Designing a nanobody against a Burkholderiaceae acylphosphatase

The target is an acylphosphatase from Burkholderiaceae, with this sequence: MNVKRLTVYANPGSLRVVAVWKSLIEHRAQVCGWSAHVNNAGGRESLSVDLVDCPAERLAIISAALSAGPMTVLTSDAESTIRSS

The starting binder is a 125-residue nanobody: QVQLQESGGGLVQPGGSLRLSCAASGFTVSSSIMGWFRQAPGKEREFVAASDERLNDTNYADSVKGRFTISTDNAKNTVYLQMNSLNSGDTAVYYCAAMIMRPSYGSDYSKPMYWGQGTQVTVSS

Here is the predicted structure of the unmutated complex.
């Protein structure tokens, strides 16, 4: 099982989680987890999503689609720890 | 603990309407991202609608735009899906889902997405 992480950064008010969620589903990405940092002091916000067995090509397409908006997108390999549910 | 309980499904004639409810406990829907998904037999799960009350941000699948409306009653901690002009393509199990958002400081751990058990909607003549 290969887990990749997609992280979006945005200024407060620009973190469009609904758009991220819709894009992941439309591209058939399987999400095994997520985390968010929402700063009450008005600092930069982020959402990270862990994707199971997402091909690099699919991840690039999702990243490009989200980068057209107000969010900055980074991708990385997550650690190889298998997540249990 | 976090729980999502859908209700309001049933059998309806084409052109009819139903309102689905998702009662949430263990977290506050107004600070979360709430969504509706559906899965018909033999098909992959499909996005229907989602709402982020923090930003007054909503999004719908193209197949349901103009017919379905997601809304929230914060006093009841409940999310609704109003479904109008139903057709046979809307037959599915409908799931409520949540990404729980709250202020956080410096945590990078992964959280699960929370899912309800689903409610059946059947459109037949």
């Amino acid at each position: 099982m290969n887990v990749k992480r997609l992280t979006v950064y945005a200024n407060p008010g620009s973190l469009r989680v609904v758009a991220v969620w819709k894009s992941l589903i439309e591209h058939r990405a399987q999400v095994c987890g997520w985390s968010a940092h929402v700063n009450n002091a008005g600092g930069r916000e982020s959402l990270s999503v862990d994707l199971v067995d997402c091909p690099a090509e699919r991840l690039a397409i999702i990243s490009a689609a989200l980068s057209a908006g107000p969010m900055t997108v980074l991708t990385s390999d997550a650690e190889s720890t298998i997540r249990s549910s | 603990q976090v729980q999502l309980q859908e209700s309001g499904g049933g059998l309806v004639q084409p052109g009819g309407s139903l309102r689905l409810s998702c009662a949430a406990s263990g977290f506050t829907v107004s600070s979360s991202i709430m969504g509706w998904f559906r899965q018909a037999p033999g098909k992959e799960r499909e996005f229907v609608a989602a709402s982020d009350e923090r930003l007054n941000d909503t999004n719908y699948a193209d197949s349901v735009k103009g017919r379905f409306t997601i809304s929230t009653d914060n006093a009841k901690n409940t999310v609704y899906l109003q479904m109008n002009s139903l057709n046979s393509g809307d037959t599915a199990v409908y799931y409520c889902a949540a990404m729980i958002m709250r202020p956080s400081y410096g945590s990078d751990y992964s959280k699960p997405m929370y899912w309800g058990q689903g409610t059946q909607v059947t459109v037949s003549s």

Numbering runs sequentially along each chain, without an antibody scheme. Every structure, gain, loss and tie described here is a computational estimate, not a measurement.

The nanobody starts out lying across a target helix and a neighbouring strand. Its I33, F37, F47 and A50 cover the helix around target V17, V18, W21, K22 and I25. Binder N59 hydrogen-bonds to target K22, and binder E44 forms a salt bridge with target R28. In CDR3, M99 and M113 touch target W21, while M99 and M101 meet target W34. This design is the first incumbent, the best so far, from which each new design is made and against which it is judged.

The variant with D to F at position 52 and M to N at 99 brings no predicted gain or loss. Binder 52, formerly grazing target L15 and V18, now packs on V17. Binder N99 gives up target V17 but hydrogen-bonds to W21. The pose shifts, losing backbone hydrogen bonds to target K22 and W34, which may offset the gains.

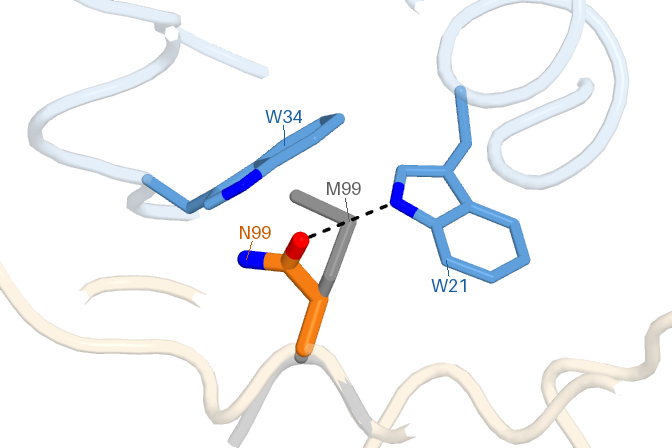
M to N at 99 beside target W21 and W34, with the old side chain gray, the new one orange and target residues blue. Only one of the repeated predictions is pictured each time, with dashes for its possible hydrogen bonds; the text counts only contacts that most of the models share.

Here M to W at position 99 and M to I at 113 are examined. Predicted binding is diminished, and no reliable pose emerges. Both flexible methionines lay against target W21, so a bulky ring and a branched chain may fit there less easily.

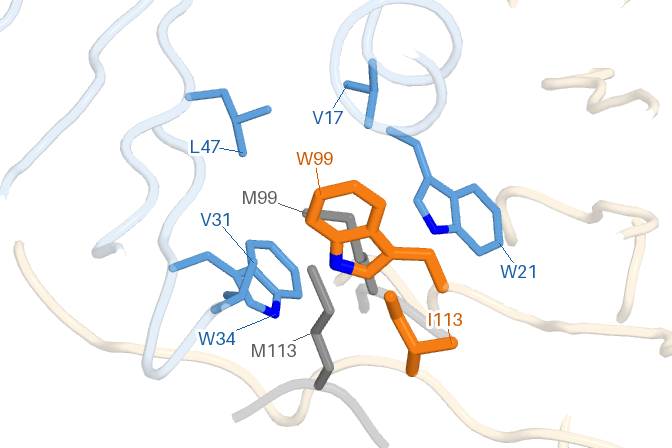
M to W at 99 and M to I at 113, with target V17, W21, V31 and W34.

Relative to the incumbent, S to Y at position 104 and S to G at 110 seem to disfavor the modelled complex. Its geometry is uncertain. Binder S104 only brushed target A36, whereas S110 hydrogen-bonded to target D50, a bond that glycine has no side chain to make.

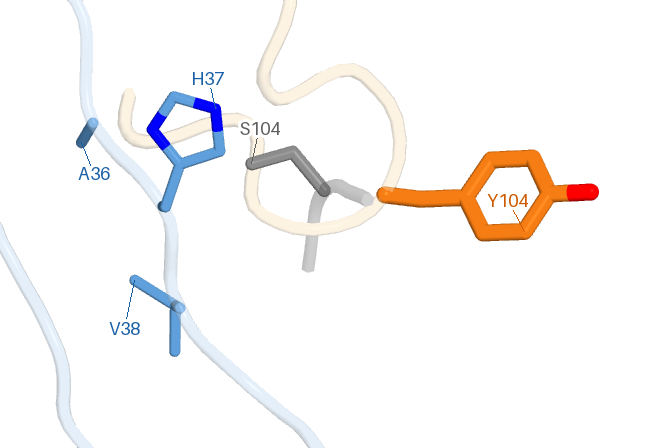
S to Y at 104, overlaid on the earlier pose near target A36, H37 and V38.

With I to N at position 33 and D to P at 108, the binder is predicted to hold more loosely. It has no dependable placement. Binder I33 covered target V17 and W21, nonpolar surfaces that asparagine probably suits less well. D108 scarcely reached target R5, but proline could distort CDR3.

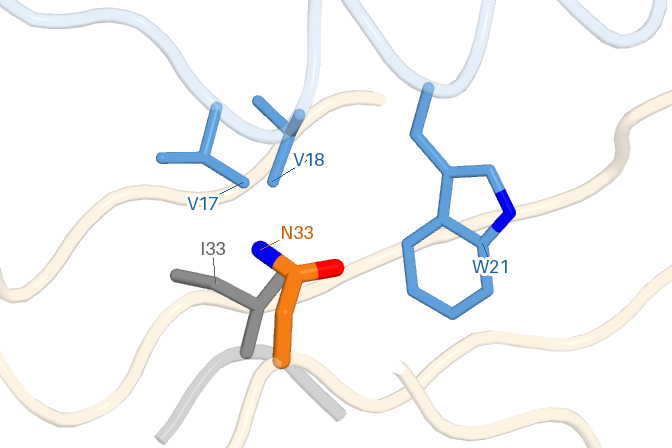
I to N at 33, with target V17, V18 and W21.

The variant with I to R at position 33, G to T at 35, D to G at 57 and Y to F at 105 is predicted to bind far worse. No trustworthy pose results. Of the replaced residues, only I33 pressed against the target, so putting charge beside target W21 is one plausible cause.

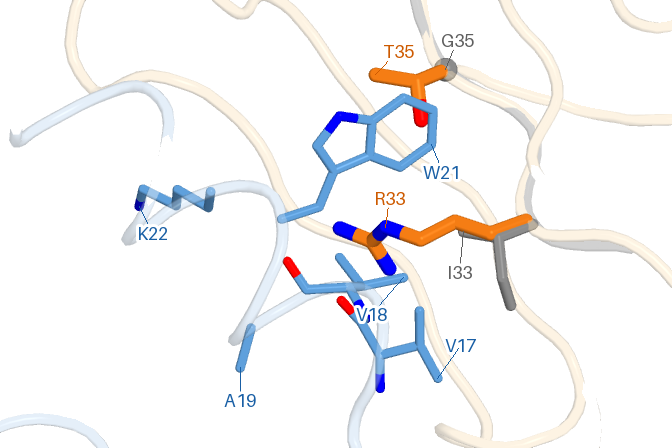
I to R at 33 and G to T at 35, overlaid on the earlier pose near target V17, V18 and W21.

Next come D to L at position 52 and M to Q at 99. Predicted binding is enhanced, and this design becomes the incumbent. Binder L52 gains packing on target V17, while Q99 releases V17 and keeps W21 and W34. The pose shifts, and binder D57 now hydrogen-bonds to the target backbone at V17 and V18. Leucine plausibly suits a valine neighbour better than aspartate does, though the two mutations share the credit.

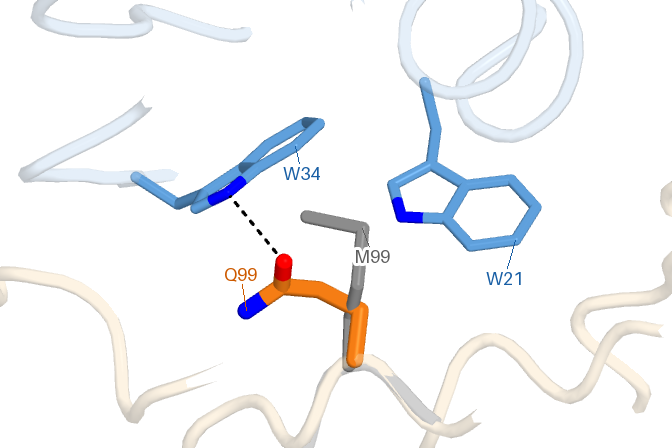
M to Q at 99 beside target W21 and W34, with the old binder overlaid on the new pose.

Against this incumbent, S to F at position 110 and M to W at 113 appear to disfavor the computed complex. Binder 110 goes from glancing contact to packing on target C32 and V52, and W113 retains target W21 and I25. These contacts do not explain the decline.

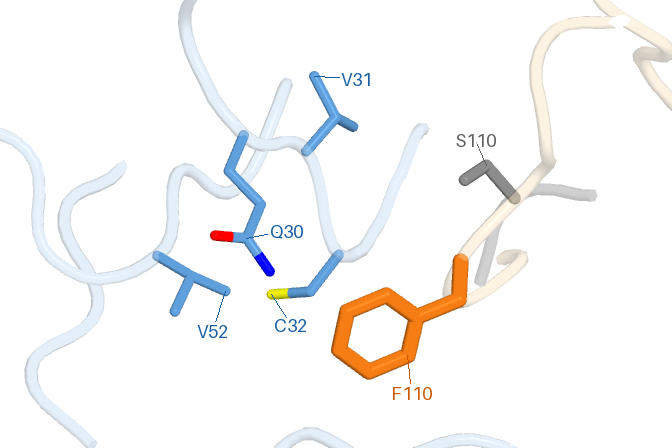
S to F at 110 near target V31, C32 and V52, with the old binder overlaid on the new pose.

With L to K at position 52, N to H at 59, S to G at 107 and Y to N at 109, predicted binding is much looser. The pose is unresolved. Lysine brings charge to where binder L52 met target V17, and histidine may not reproduce the hydrogen bond from binder N59 to target K22.

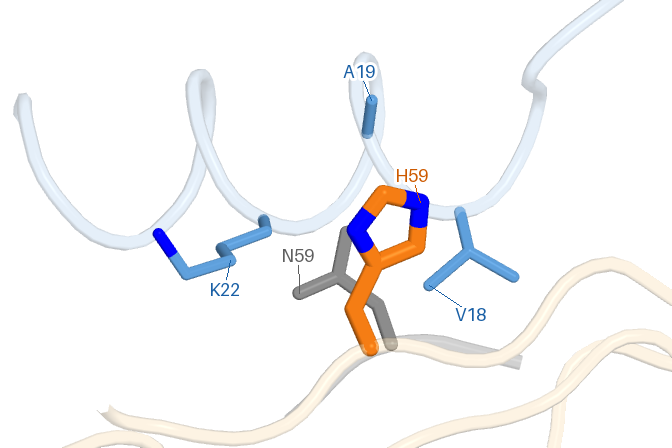
N to H at 59, with target V18, A19 and K22.

The variant with D to S at position 57, N to T at 59, Q to L at 99 and M to V at 113 is expected to bind far worse. It cannot be placed with confidence. The mutations replace hydrogen-bond partners of target V17, V18 and K22 and alter the packing on W21, so blame cannot be assigned.

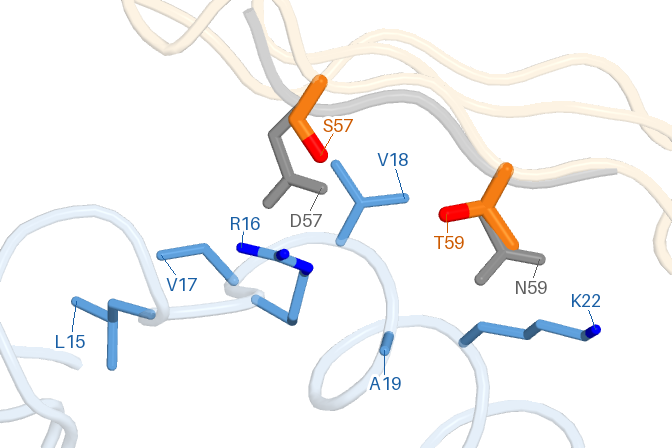
D to S at 57 and N to T at 59, overlaid on the earlier pose near target R16, V17, V18 and K22.

The next design carries A to H at position 50, Y to P at 105, G to D at 106 and Y to R at 109. Predicted binding is greatly diminished, with no credible pose. Binder A50 sat against target W21, where histidine may be too large. The other positions had little or no contact but could shape CDR3.

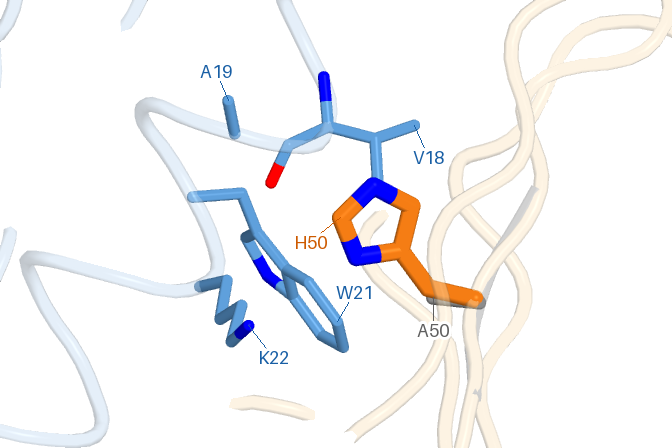
A to H at 50, overlaid on the earlier pose near target V18, W21 and K22.

Relative to the incumbent, A to G at position 50 and L to P at 55 seem to leave the modelled complex about as favorable. Binder 50 loosens its contact with target W21, and 55 leaves target V17. A new salt bridge from binder R54 to target E45 may compensate.

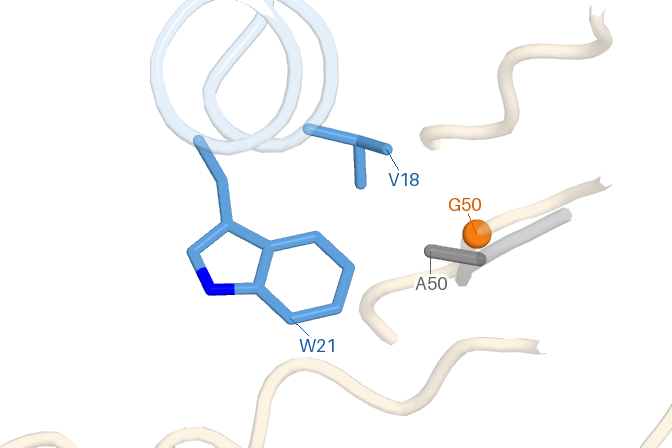
A to G at 50, with target V18 and W21.

With Q to M at position 99, S to G at 110, P to S at 112 and M to N at 113, predicted binding roughly matches the incumbent's. In a shifted pose, binder M99 adds target V31, S112 bonds to its backbone, and N113 trades packing for a hydrogen bond to target W21. Binder N59 loses its bond to target K22, perhaps cancelling the gains.

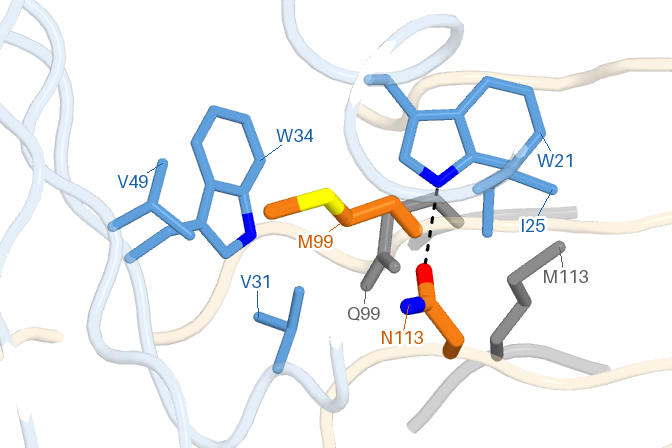
Q to M at 99 and M to N at 113, with target W21, I25, V31 and W34.

The variant with N to D at position 56, P to A at 103, G to Y at 106 and S to I at 107 is predicted to bind better and becomes the incumbent. None of these positions had a lasting contact. Now binder Y106 lies on target S35 and A36, bonding to the A36 backbone, and I107 rests on target W34. The pose shifts, with binder Y105 reaching target L15 and V17, and Q99 hydrogen-bonding to target W21. The larger side chains plausibly help by covering the strand, though no mutation is isolated.

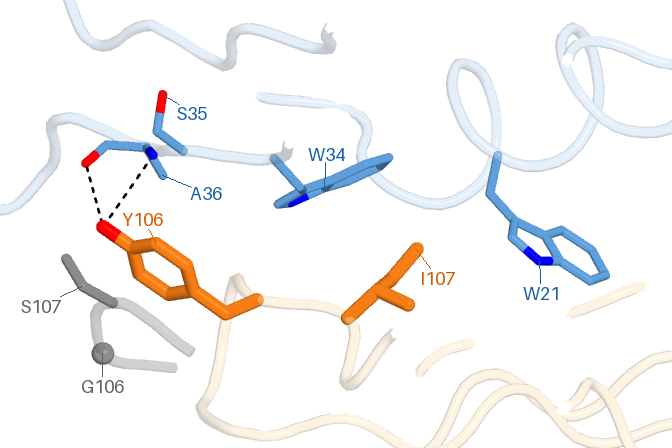
G to Y at 106 and S to I at 107 near target W34, S35 and A36, with the old binder overlaid on the new pose.

Here R to S at position 102 and Y to L at 105 are examined. Predicted binding is enhanced, making this the incumbent. Binder 102 stays clear of the target. Position 105 keeps target V38 and its backbone bond to W34, but exchanges L15 and V17 for A36. Binder Y106 loses target A36, while L55 gains target V17 and M101 gains W34. The smaller leucine may let its neighbours settle, though S102 could also contribute.

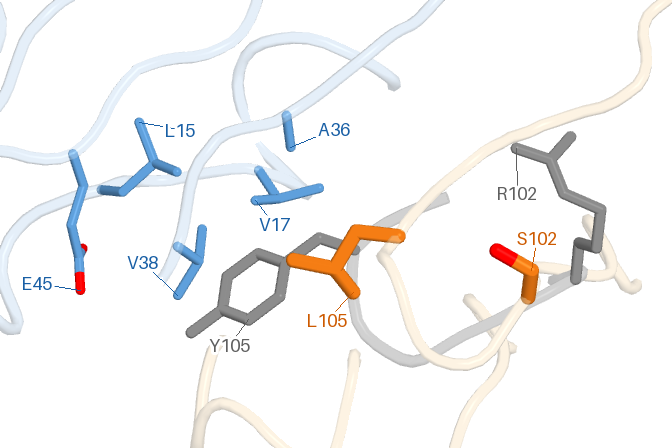
Y to L at 105 and R to S at 102, with target L15, V17, A36 and V38.

Against the incumbent, A to L at position 50 and S to R at 104 seem to disfavor the modelled complex strongly. Binder R104 makes no lasting contact, while L50 spreads from target W21 onto V18 and K22. Binder F37 loses its packing on target W21 and Q99 its hydrogen bond there, suggesting that leucine crowds the interface.

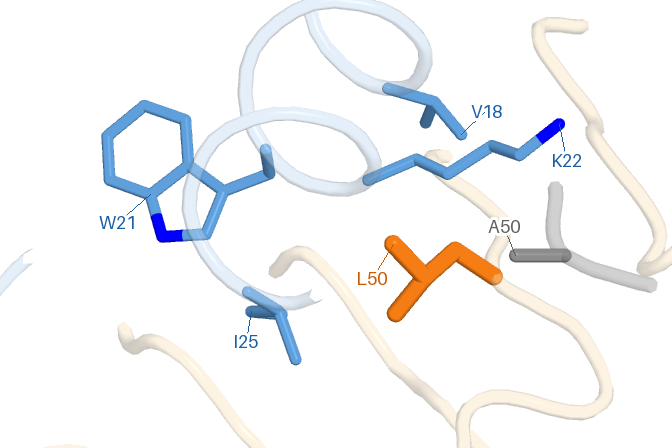
A to L at 50, with target V18, W21, K22 and I25.

With D to V at position 57 and N to F at 59, the binder is predicted to hold far more loosely. No convincing pose is found. Neither new side chain can hydrogen-bond, so the links to target K22 and the V17 and V18 backbone are probably lost.

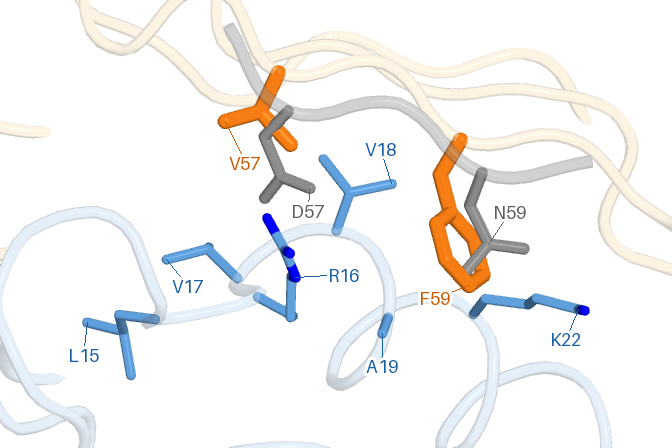
D to V at 57 and N to F at 59, with target R16, V17, V18 and K22.

The variant with I to S at position 107 and Y to P at 109 is predicted to bind worse. Binder S107 stays on target W34 and adds hydrogen bonds to its backbone, but P109 gives up the tyrosine's cover of target V31 and W34. Bonds to target K22 and W21 also disappear, and these losses seem to outweigh the gains.

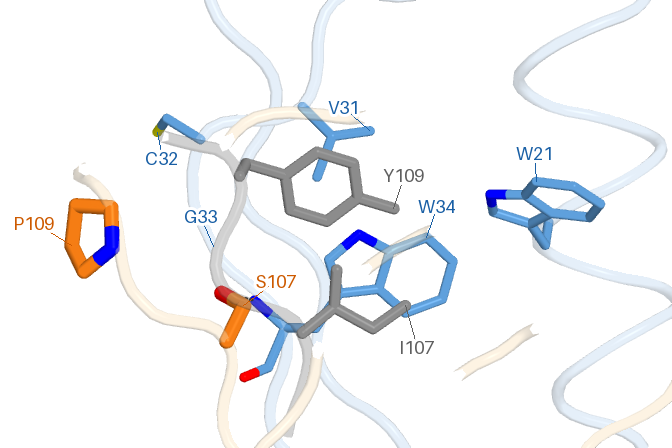
I to S at 107 and Y to P at 109, with target W21, V31, C32 and W34.

The best design overall is the one that introduced S102 and L105, and it also carries L52, D56, Q99, A103, Y106 and I107. It is predicted to bind far better than the start, with a confidently modelled interface: QVQLQESGGGLVQPGGSLRLSCAASGFTVSSSIMGWFRQAPGKEREFVAASLERLDDTNYADSVKGRFTISTDNAKNTVYLQMNSLNSGDTAVYYCAAQIMSASLYIDYSKPMYWGQGTQVTVSS

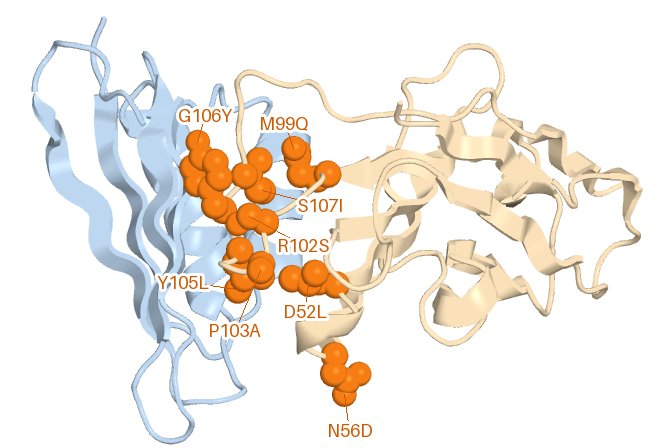
The final complex, with the target pale blue, the binder pale orange and side chains that differ from the start as orange spheres.

The predictions favor a binder that covers target W21 and W34 without crowding them. Around W21, they favor nonpolar I33, F37 and M113, a small residue at 50, and Q99, which both packs and hydrogen-bonds, although methionine at 99 and asparagine at 113 appear together in a tie. Along target V31 to V38, they favor the hydrophobic or aromatic M101, L105, I107 and Y109. Binder L52 and L55 cover target V17, while polar D57 and N59 hold the target's V17 and V18 backbone and K22, and binder E44 pairs with target R28.

The predictions argue against bulk at 50, polar or charged residues at 33, lysine at 52, and replacing D57 or Y109. Every substitution for N59 also came with a large predicted loss. Because the mutations always came in groups, these preferences remain inferences about individual positions.